# Side-chain edits in a minibinder against a DUF4258 domain-containing protein

Target, a DUF4258 domain-containing protein: MLVYIEVLSKLGQQIRTTKRHWDAIVGKHESVTGLEEQVKETLRNPAYVRLSKEDKAVYLYYAPYGGYFLCVVCRHLNGDGFIITAYLTDKIKKGVTVYETD

Starting binder, 80 residues: NVARLIRESAALLKRIKKIASTEDEKKRFSRLHADFEYILHEIKHDGDLKDPKFRSEIESDLEEVKSNLIALEKDALANQ

Co-folded model of the target and the binder:
Amino acid sequence: MLVYIEVLSKLGQQIRTTKRHWDAIVGKHESVTGLEEQVKETLRNPAYVRLSKEDKAVYLYYAPYGGYFLCVVCRHLNGDGFIITAYLTDKIKKGVTVYETD
Amino acid sequence: NVARLIRESAALLKRIKKIASTEDEKKRFSRLHADFEYILHEIKHDGDLKDPKFRSEIESDLEEVKSNLIALEKDALANQ
């Protein structure tokens, strides 16, 4: 499997994506075009991480970006994981906070 | 071939989960399990298996995962 992004997240998960999946994300959310480095930094040093109410393996990593938040949605799989999607938002979804920076 | 590769990889994952014992085996299992789940996510959400290019990429990745699962099972059985 060709890895395009691979980052050890703040929560200790080795998160990765393929180029074909990144292209699919950009196709749905053009606003994250070219933001590969910002996605990596959001995973490394998020301002917030929320646990999804819908799926206990899904975590939403947030960091400020340009007056918005960059949200990187990941599936955690016991030390490994992958990016589900990424987008810019002006709102942090309600949910269980599992990490918040000082 | 996609359906067959999925069934065979899932069966391997189930067997290996029961026998993986060393730290190395558990790390290899975790990564291969995540790769398998990721490919399933891509099949469901990212593309269409009717597209020959997408199907070929998916099959190639599943064949790699299956090959690595076979190697892991062999190593784990040898360490029993």
């Amino acid at each position: 499997m060709l890895v395009y992004i691979e980052v050890l997240s703040k929560l200790g998960q080795q998160i990765r994506t393929t180029k074909r999946h990144w292209d699919a994300i950009v196709g749905k959310h053009e606003s994250v075009t070219g933001l590969e480095e910002q996605v990596k930094e959001t995973l490394r040093n998020p301002a917030y991480v929320r646990l999804s109410k819908e799926d206990k393996a899904v975590y939403l990593y947030y960091a400020p970006y340009g007056g918005y938040f960059l949200c990187v949605v990941c599936r955690h799989l016991n030390g490994d994981g992958f990016i589900i999607t990424a987008y810019l938002t002006d709102k942090i979804k309600k949910g269980v906070t599992v990490y918040e920076t000082d | 071939n996609v359906a067959r590769l999925i069934r065979e990889s899932a069966a391997l994952l189930k067997r290996i989960k029961k026998i993986a014992s060393t730290e190395d085996e558990k790390k290899r299992f975790s990564r291969l399990h995540a790769d398998f789940e990721y490919i399933l996510h891509e099949i469901k959400h990212d593309g269409d298996l009717k597209d020959p290019k997408f199907r070929s990429e998916i099959e190639s990745d599943l064949e790699e995962v299956k090959s690595n699962l076979i190697a892991l099972e062999k190593d784990a059985l040898a360490n029993q």

The site spans the target's N-terminus (M1), strand residues including E6, R16, L77, D80 and F82, and a helix bearing R20 and H21. The binder meets it with helices 2 and 3. All structures and binding effects here are computed, not measured.

## 1. A34T

Binder A34, in helix 2, rests against target L77. Relative to the starting design, threonine raises the predicted affinity. T34 touches target R16, D80 and G81 as well as L77, so its branched side chain probably fills space that alanine leaves empty. The edit is kept.

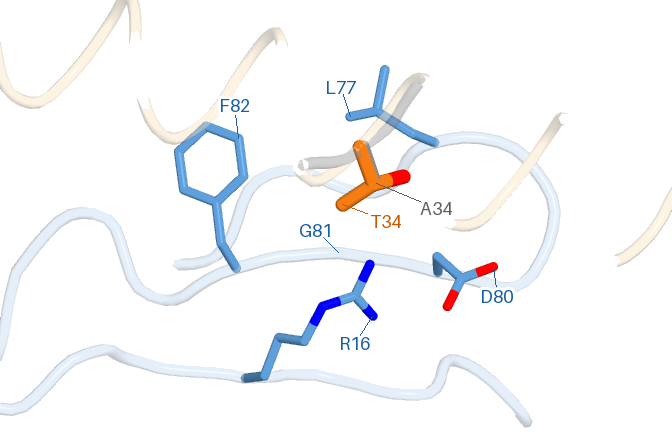
A34T with target R16, L77, D80, G81 and F82 (old side chain gray, new one orange, target residues blue). In every panel, a dashed line is a polar contact in that particular model; the text counts only contacts that most of the models share.

## 2. R31N

Binder R31, in helix 2, forms a salt bridge with target E6 and lies against target R16 despite their like charges. R31N versus the running best in predicted binding: a large advantage to the running best. N31 keeps only a backbone hydrogen bond to R16, suggesting that the lost bridge and packing outweigh any relief from repulsion.

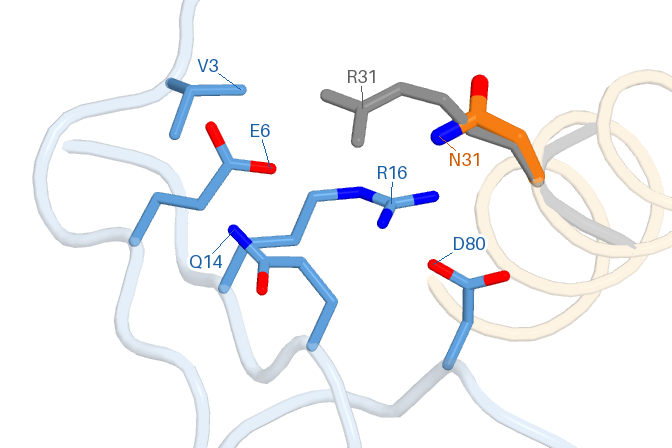
R31N with target E6, R16 and D80.

## 3. R31Q+E37D

Binder R31 pairs with target E6, while E37, further along helix 2, grazes target L77 and F82. With both edits in place, the binder is predicted to fall far short of the running best. Q31 touches target R16 but loses E6, and D37 remains peripheral. The missing bridge is a likely cause, though neither edit is isolated.

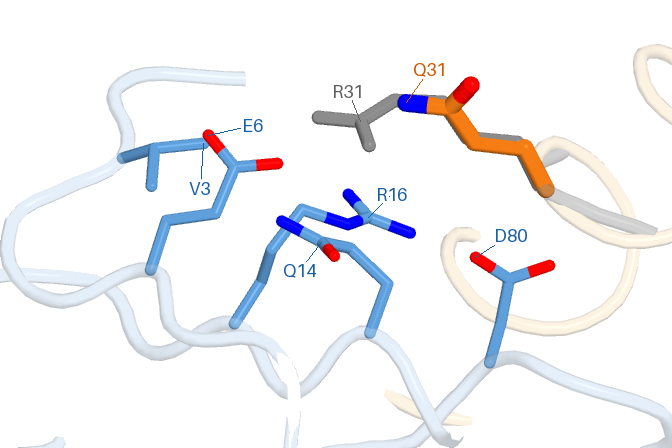
R31Q with target E6, R16 and D80.

## 4. I39L+H41Y

In helix 2, binder I39 skims target M1 and R20, and H41 contacts target F82 and I84. Relative to the running best, this mutant's computed affinity is raised. L39 settles against M1, while Y41 meets target H21 and F82. Better nonpolar packing at either position could be responsible. Both edits are carried forward.

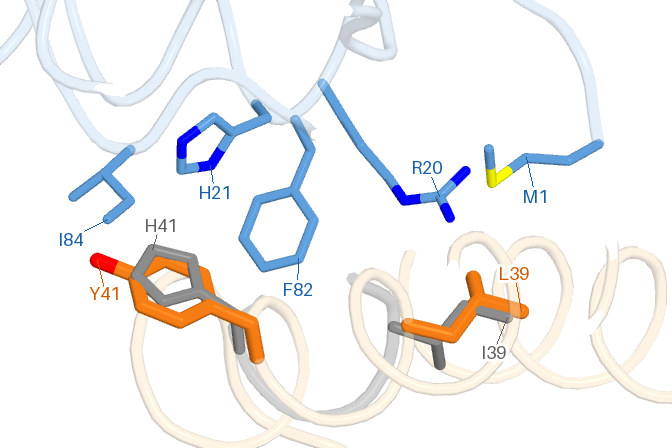
I39L+H41Y with target M1, R20, H21, F82 and I84.

## 5. D35N

Binder D35, in helix 2, touches target M1 and forms a salt bridge with target R16. In predicted binding, D35N and the running best are about tied. N35 retains M1 and hydrogen-bonds to R16, so a neutral polar partner seems sufficient. D35 stays.

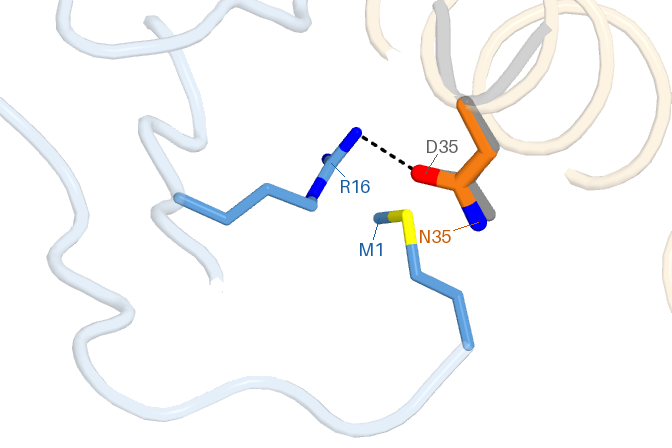
D35N with target M1 and R16.

## 6. Y41I

Binder Y41 lies against target H21 and F82. With isoleucine in place, the binder is predicted to underperform the running best by a wide margin. I41 keeps F82 but loses H21, probably because it lacks the ring's reach and flat face.

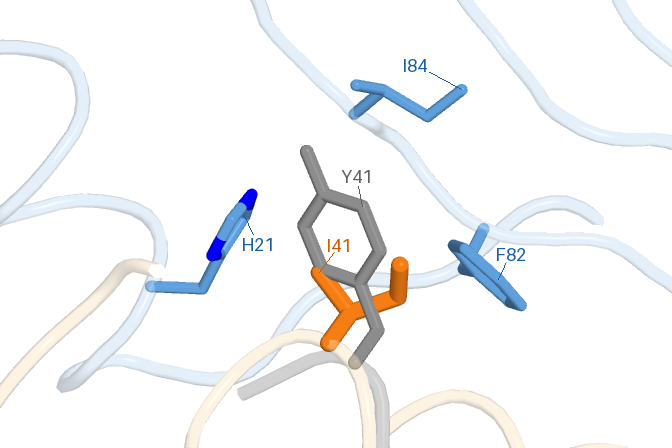
Y41I with target H21, F82 and I84.

## 7. F54L

Consider F54L, in helix 3, where the binder's phenylalanine leans on target R20. Relative to the running best, modelled affinity is essentially unchanged. Leucine also contacts R20, suggesting that a ring is unnecessary. F54 is retained.

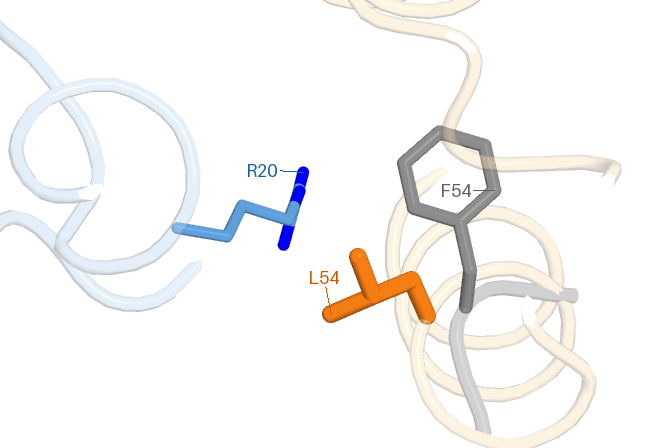
F54L with target R20.

## 8. F54Y

This edit adds a hydroxyl to the binder ring beside target R20. F54Y versus the running best in computed binding: roughly a tie. Y54 preserves the contact, and its hydroxyl apparently adds little. The edit is not adopted.

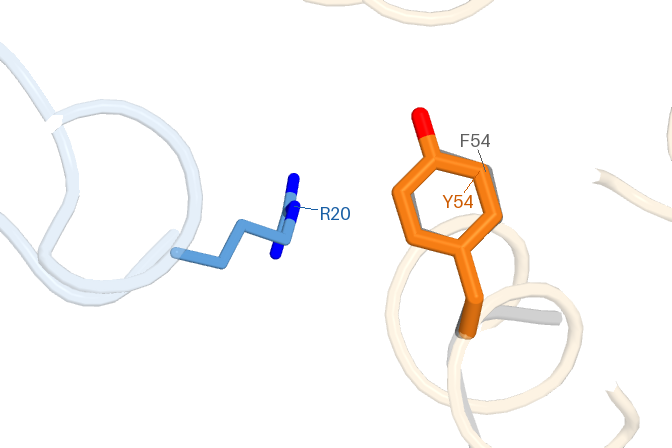
F54Y with target R20.

## 9. R31N

Asparagine again replaces binder R31, which contacts target E6 and R16, now in a design carrying I39L+H41Y. The mutant is predicted to underperform the running best. N31 again keeps only the backbone bond to R16, so the bridge and packing appear to matter in this background too.

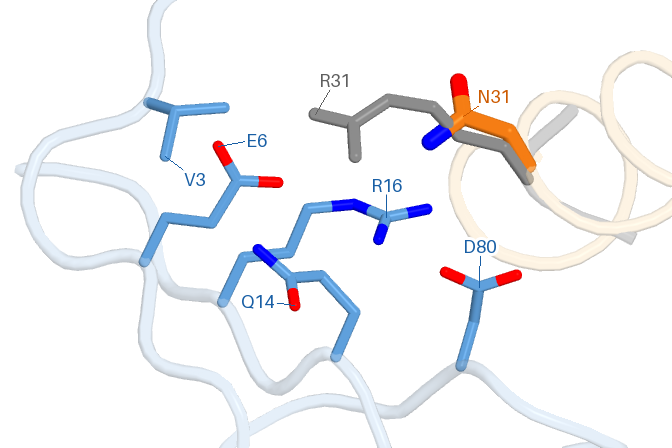
R31N with target V3, E6, Q14, R16 and D80.

## 10. E42R

Binder E42, in helix 2, forms a salt bridge with target R20, hydrogen-bonds to target T18 and touches target H21. Relative to the running best, arginine sharply lowers the predicted affinity. Only the H21 contact survives at this position, and the reversed charge probably repels R20.

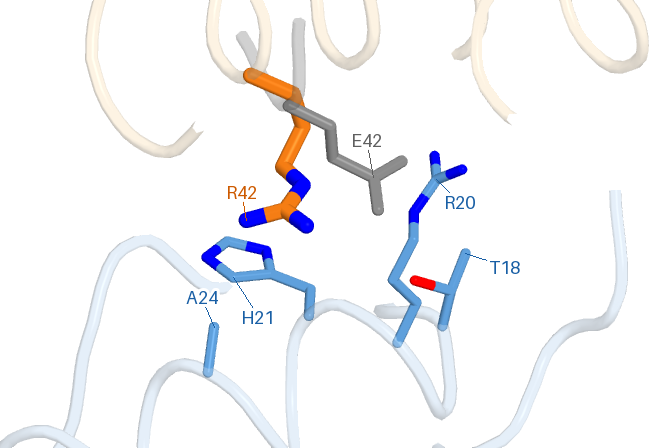
E42R with target T18, R20, H21 and A24.

## 11. R31Y

An aromatic ring replaces binder R31, the partner of target E6 and R16. In modelled binding, the advantage goes to the running best. Y31 lies against R16 and makes backbone hydrogen bonds to it and target D80, but loses E6. Bulk apparently cannot replace the charge pair.

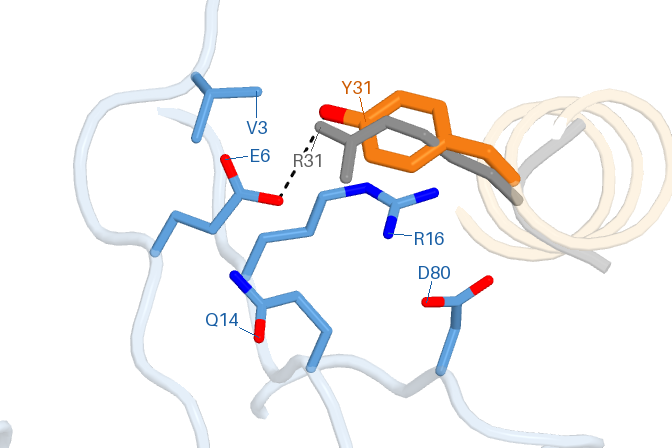
R31Y with target E6, R16 and D80.

## 12. D35H+E42K

Binder D35 and E42 form salt bridges with target R16 and R20, respectively. With both edits in place, the binder is expected to underperform the running best. The pose shifts: H35 touches target M1 and T18, and K42 finds no stable partner. Losing both bridges plausibly explains this, though each edit's share is unknown.

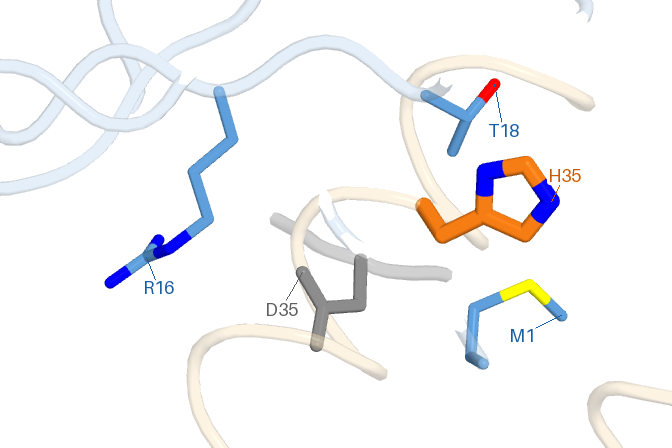
D35H with target M1, R16 and T18.

## 13. E37K+E42K

Consider reversing two binder charges: E37, at the fringe of target L77 and F82, and E42, paired with target R20. Predicted affinity drops far below that of the running best. No reliable pose emerges, so new contacts cannot be assigned. Repulsion from R20 would fit the other position 42 mutants, but E37K may contribute.

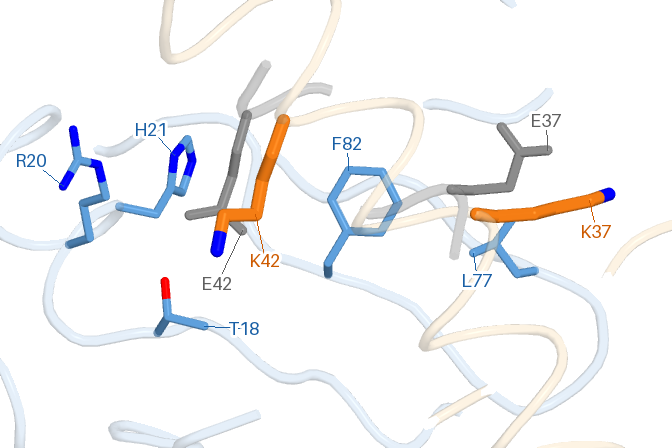
E37K+E42K with target T18, R20, H21, L77 and F82.

## 14. Y38L

Binder Y38, in helix 2, sits among target M1, T17, H21 and F82, hydrogen-bonding to T17 and the backbone of target I83. Y38L versus the running best in predicted binding: advantage to the mutant. L38 keeps the packing without the hydrogen bonds. Elsewhere, binder E37 gains contact with target L77, and binder E57 with target R20. The smaller side chain may let the helices seat more comfortably. The edit is kept.

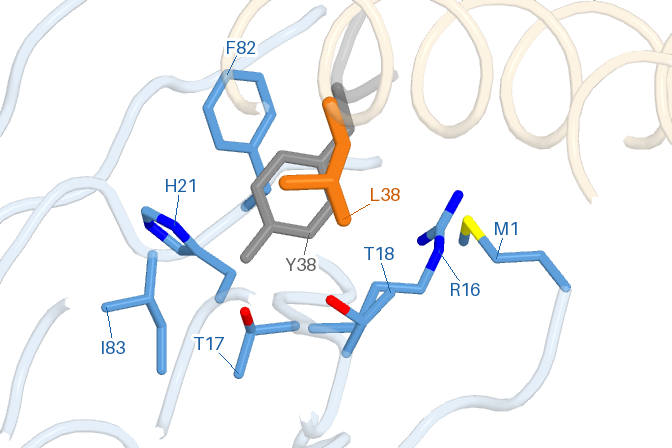
Y38L with target M1, T17, H21, F82 and I83.

## 15. S30Y

Binder S30, in helix 2, hydrogen-bonds to target D80. With tyrosine in place, the binder roughly matches the running best in computed binding. Y30 trades that bond for packing against target N78, apparently an even exchange. S30 stays.

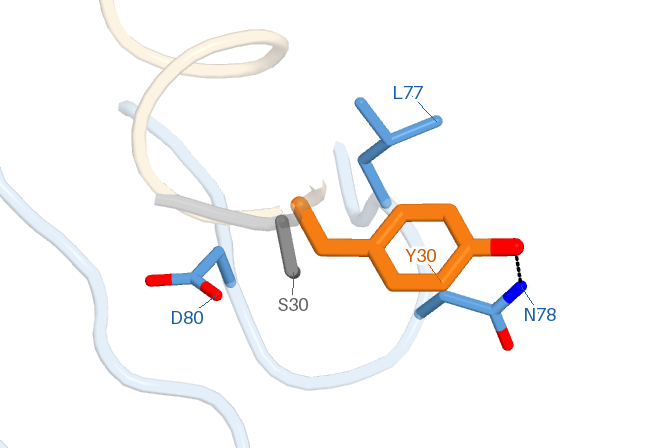
S30Y with target L77, N78 and D80.

## 16. D61L

Binder D61, in helix 3, touches target M1 and forms a salt bridge with target R20. Relative to the running best, leucine greatly lowers the modelled affinity. L61 keeps M1 but loses the bridge, and binder E57 no longer packs against R20. An acid here probably helps hold that arginine in place.

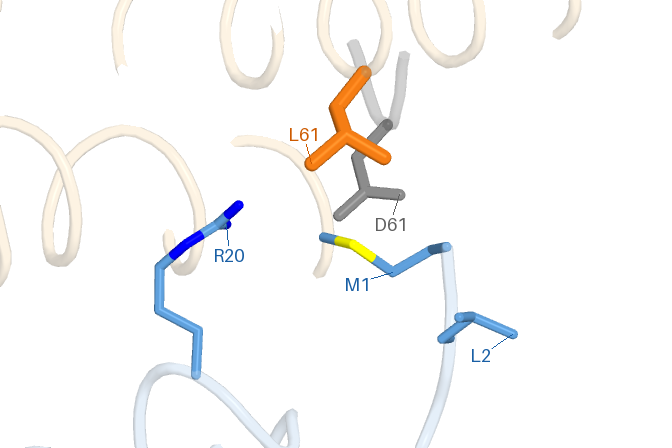
D61L with target M1, L2 and R20.

## 17. T34V

Binder T34 now contacts target R16, D80 and G81. T34V versus the running best in predicted binding: about even. V34 adds target L77 and F82, while binder L38 loses target M1. The shared branched shape seems to matter more than the hydroxyl. T34 is retained.

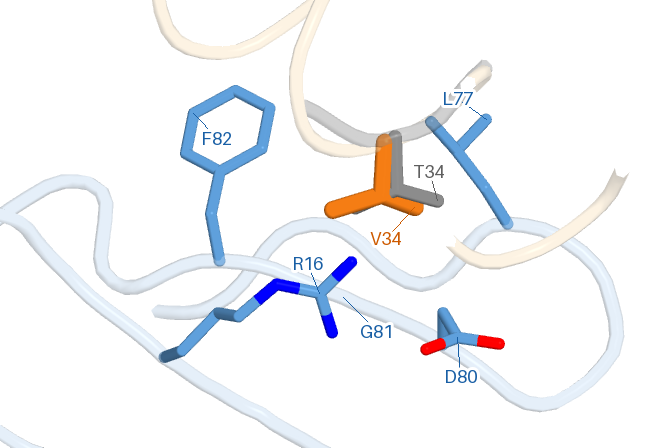
T34V with target R16, L77, D80, G81 and F82.

## The final design and what the target wants

The best design overall carries A34T+Y38L+I39L+H41Y and is predicted to bind far better than the start.

Final sequence: NVARLIRESAALLKRIKKIASTEDEKKRFSRLHTDFELLLYEIKHDGDLKDPKFRSEIESDLEEVKSNLIALEKDALANQ

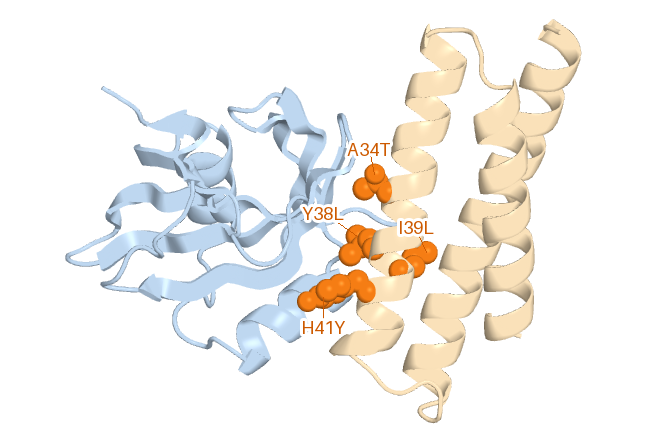
The final complex, with the target pale blue, the binder pale orange and side chains that differ from the start as orange spheres.

The predictions favor a closely packed helix 2 supported by complementary charges. For packing, they favor a small branched residue (threonine or valine) at binder position 34, and leucine over tyrosine at 38. They also favor the jointly introduced L39 and Y41, the leucine against target M1 and the ring spanning target H21 and F82. For charge, they favor binder R31 opposite target E6, and binder E42 and D61 around target R20.

Binder positions 30, 35 and 54 tolerate the single edits tried. By these predictions, the changes to avoid are a neutral residue at 31, isoleucine at 41, a positive charge at 42 and a nonpolar replacement for the acid at 61.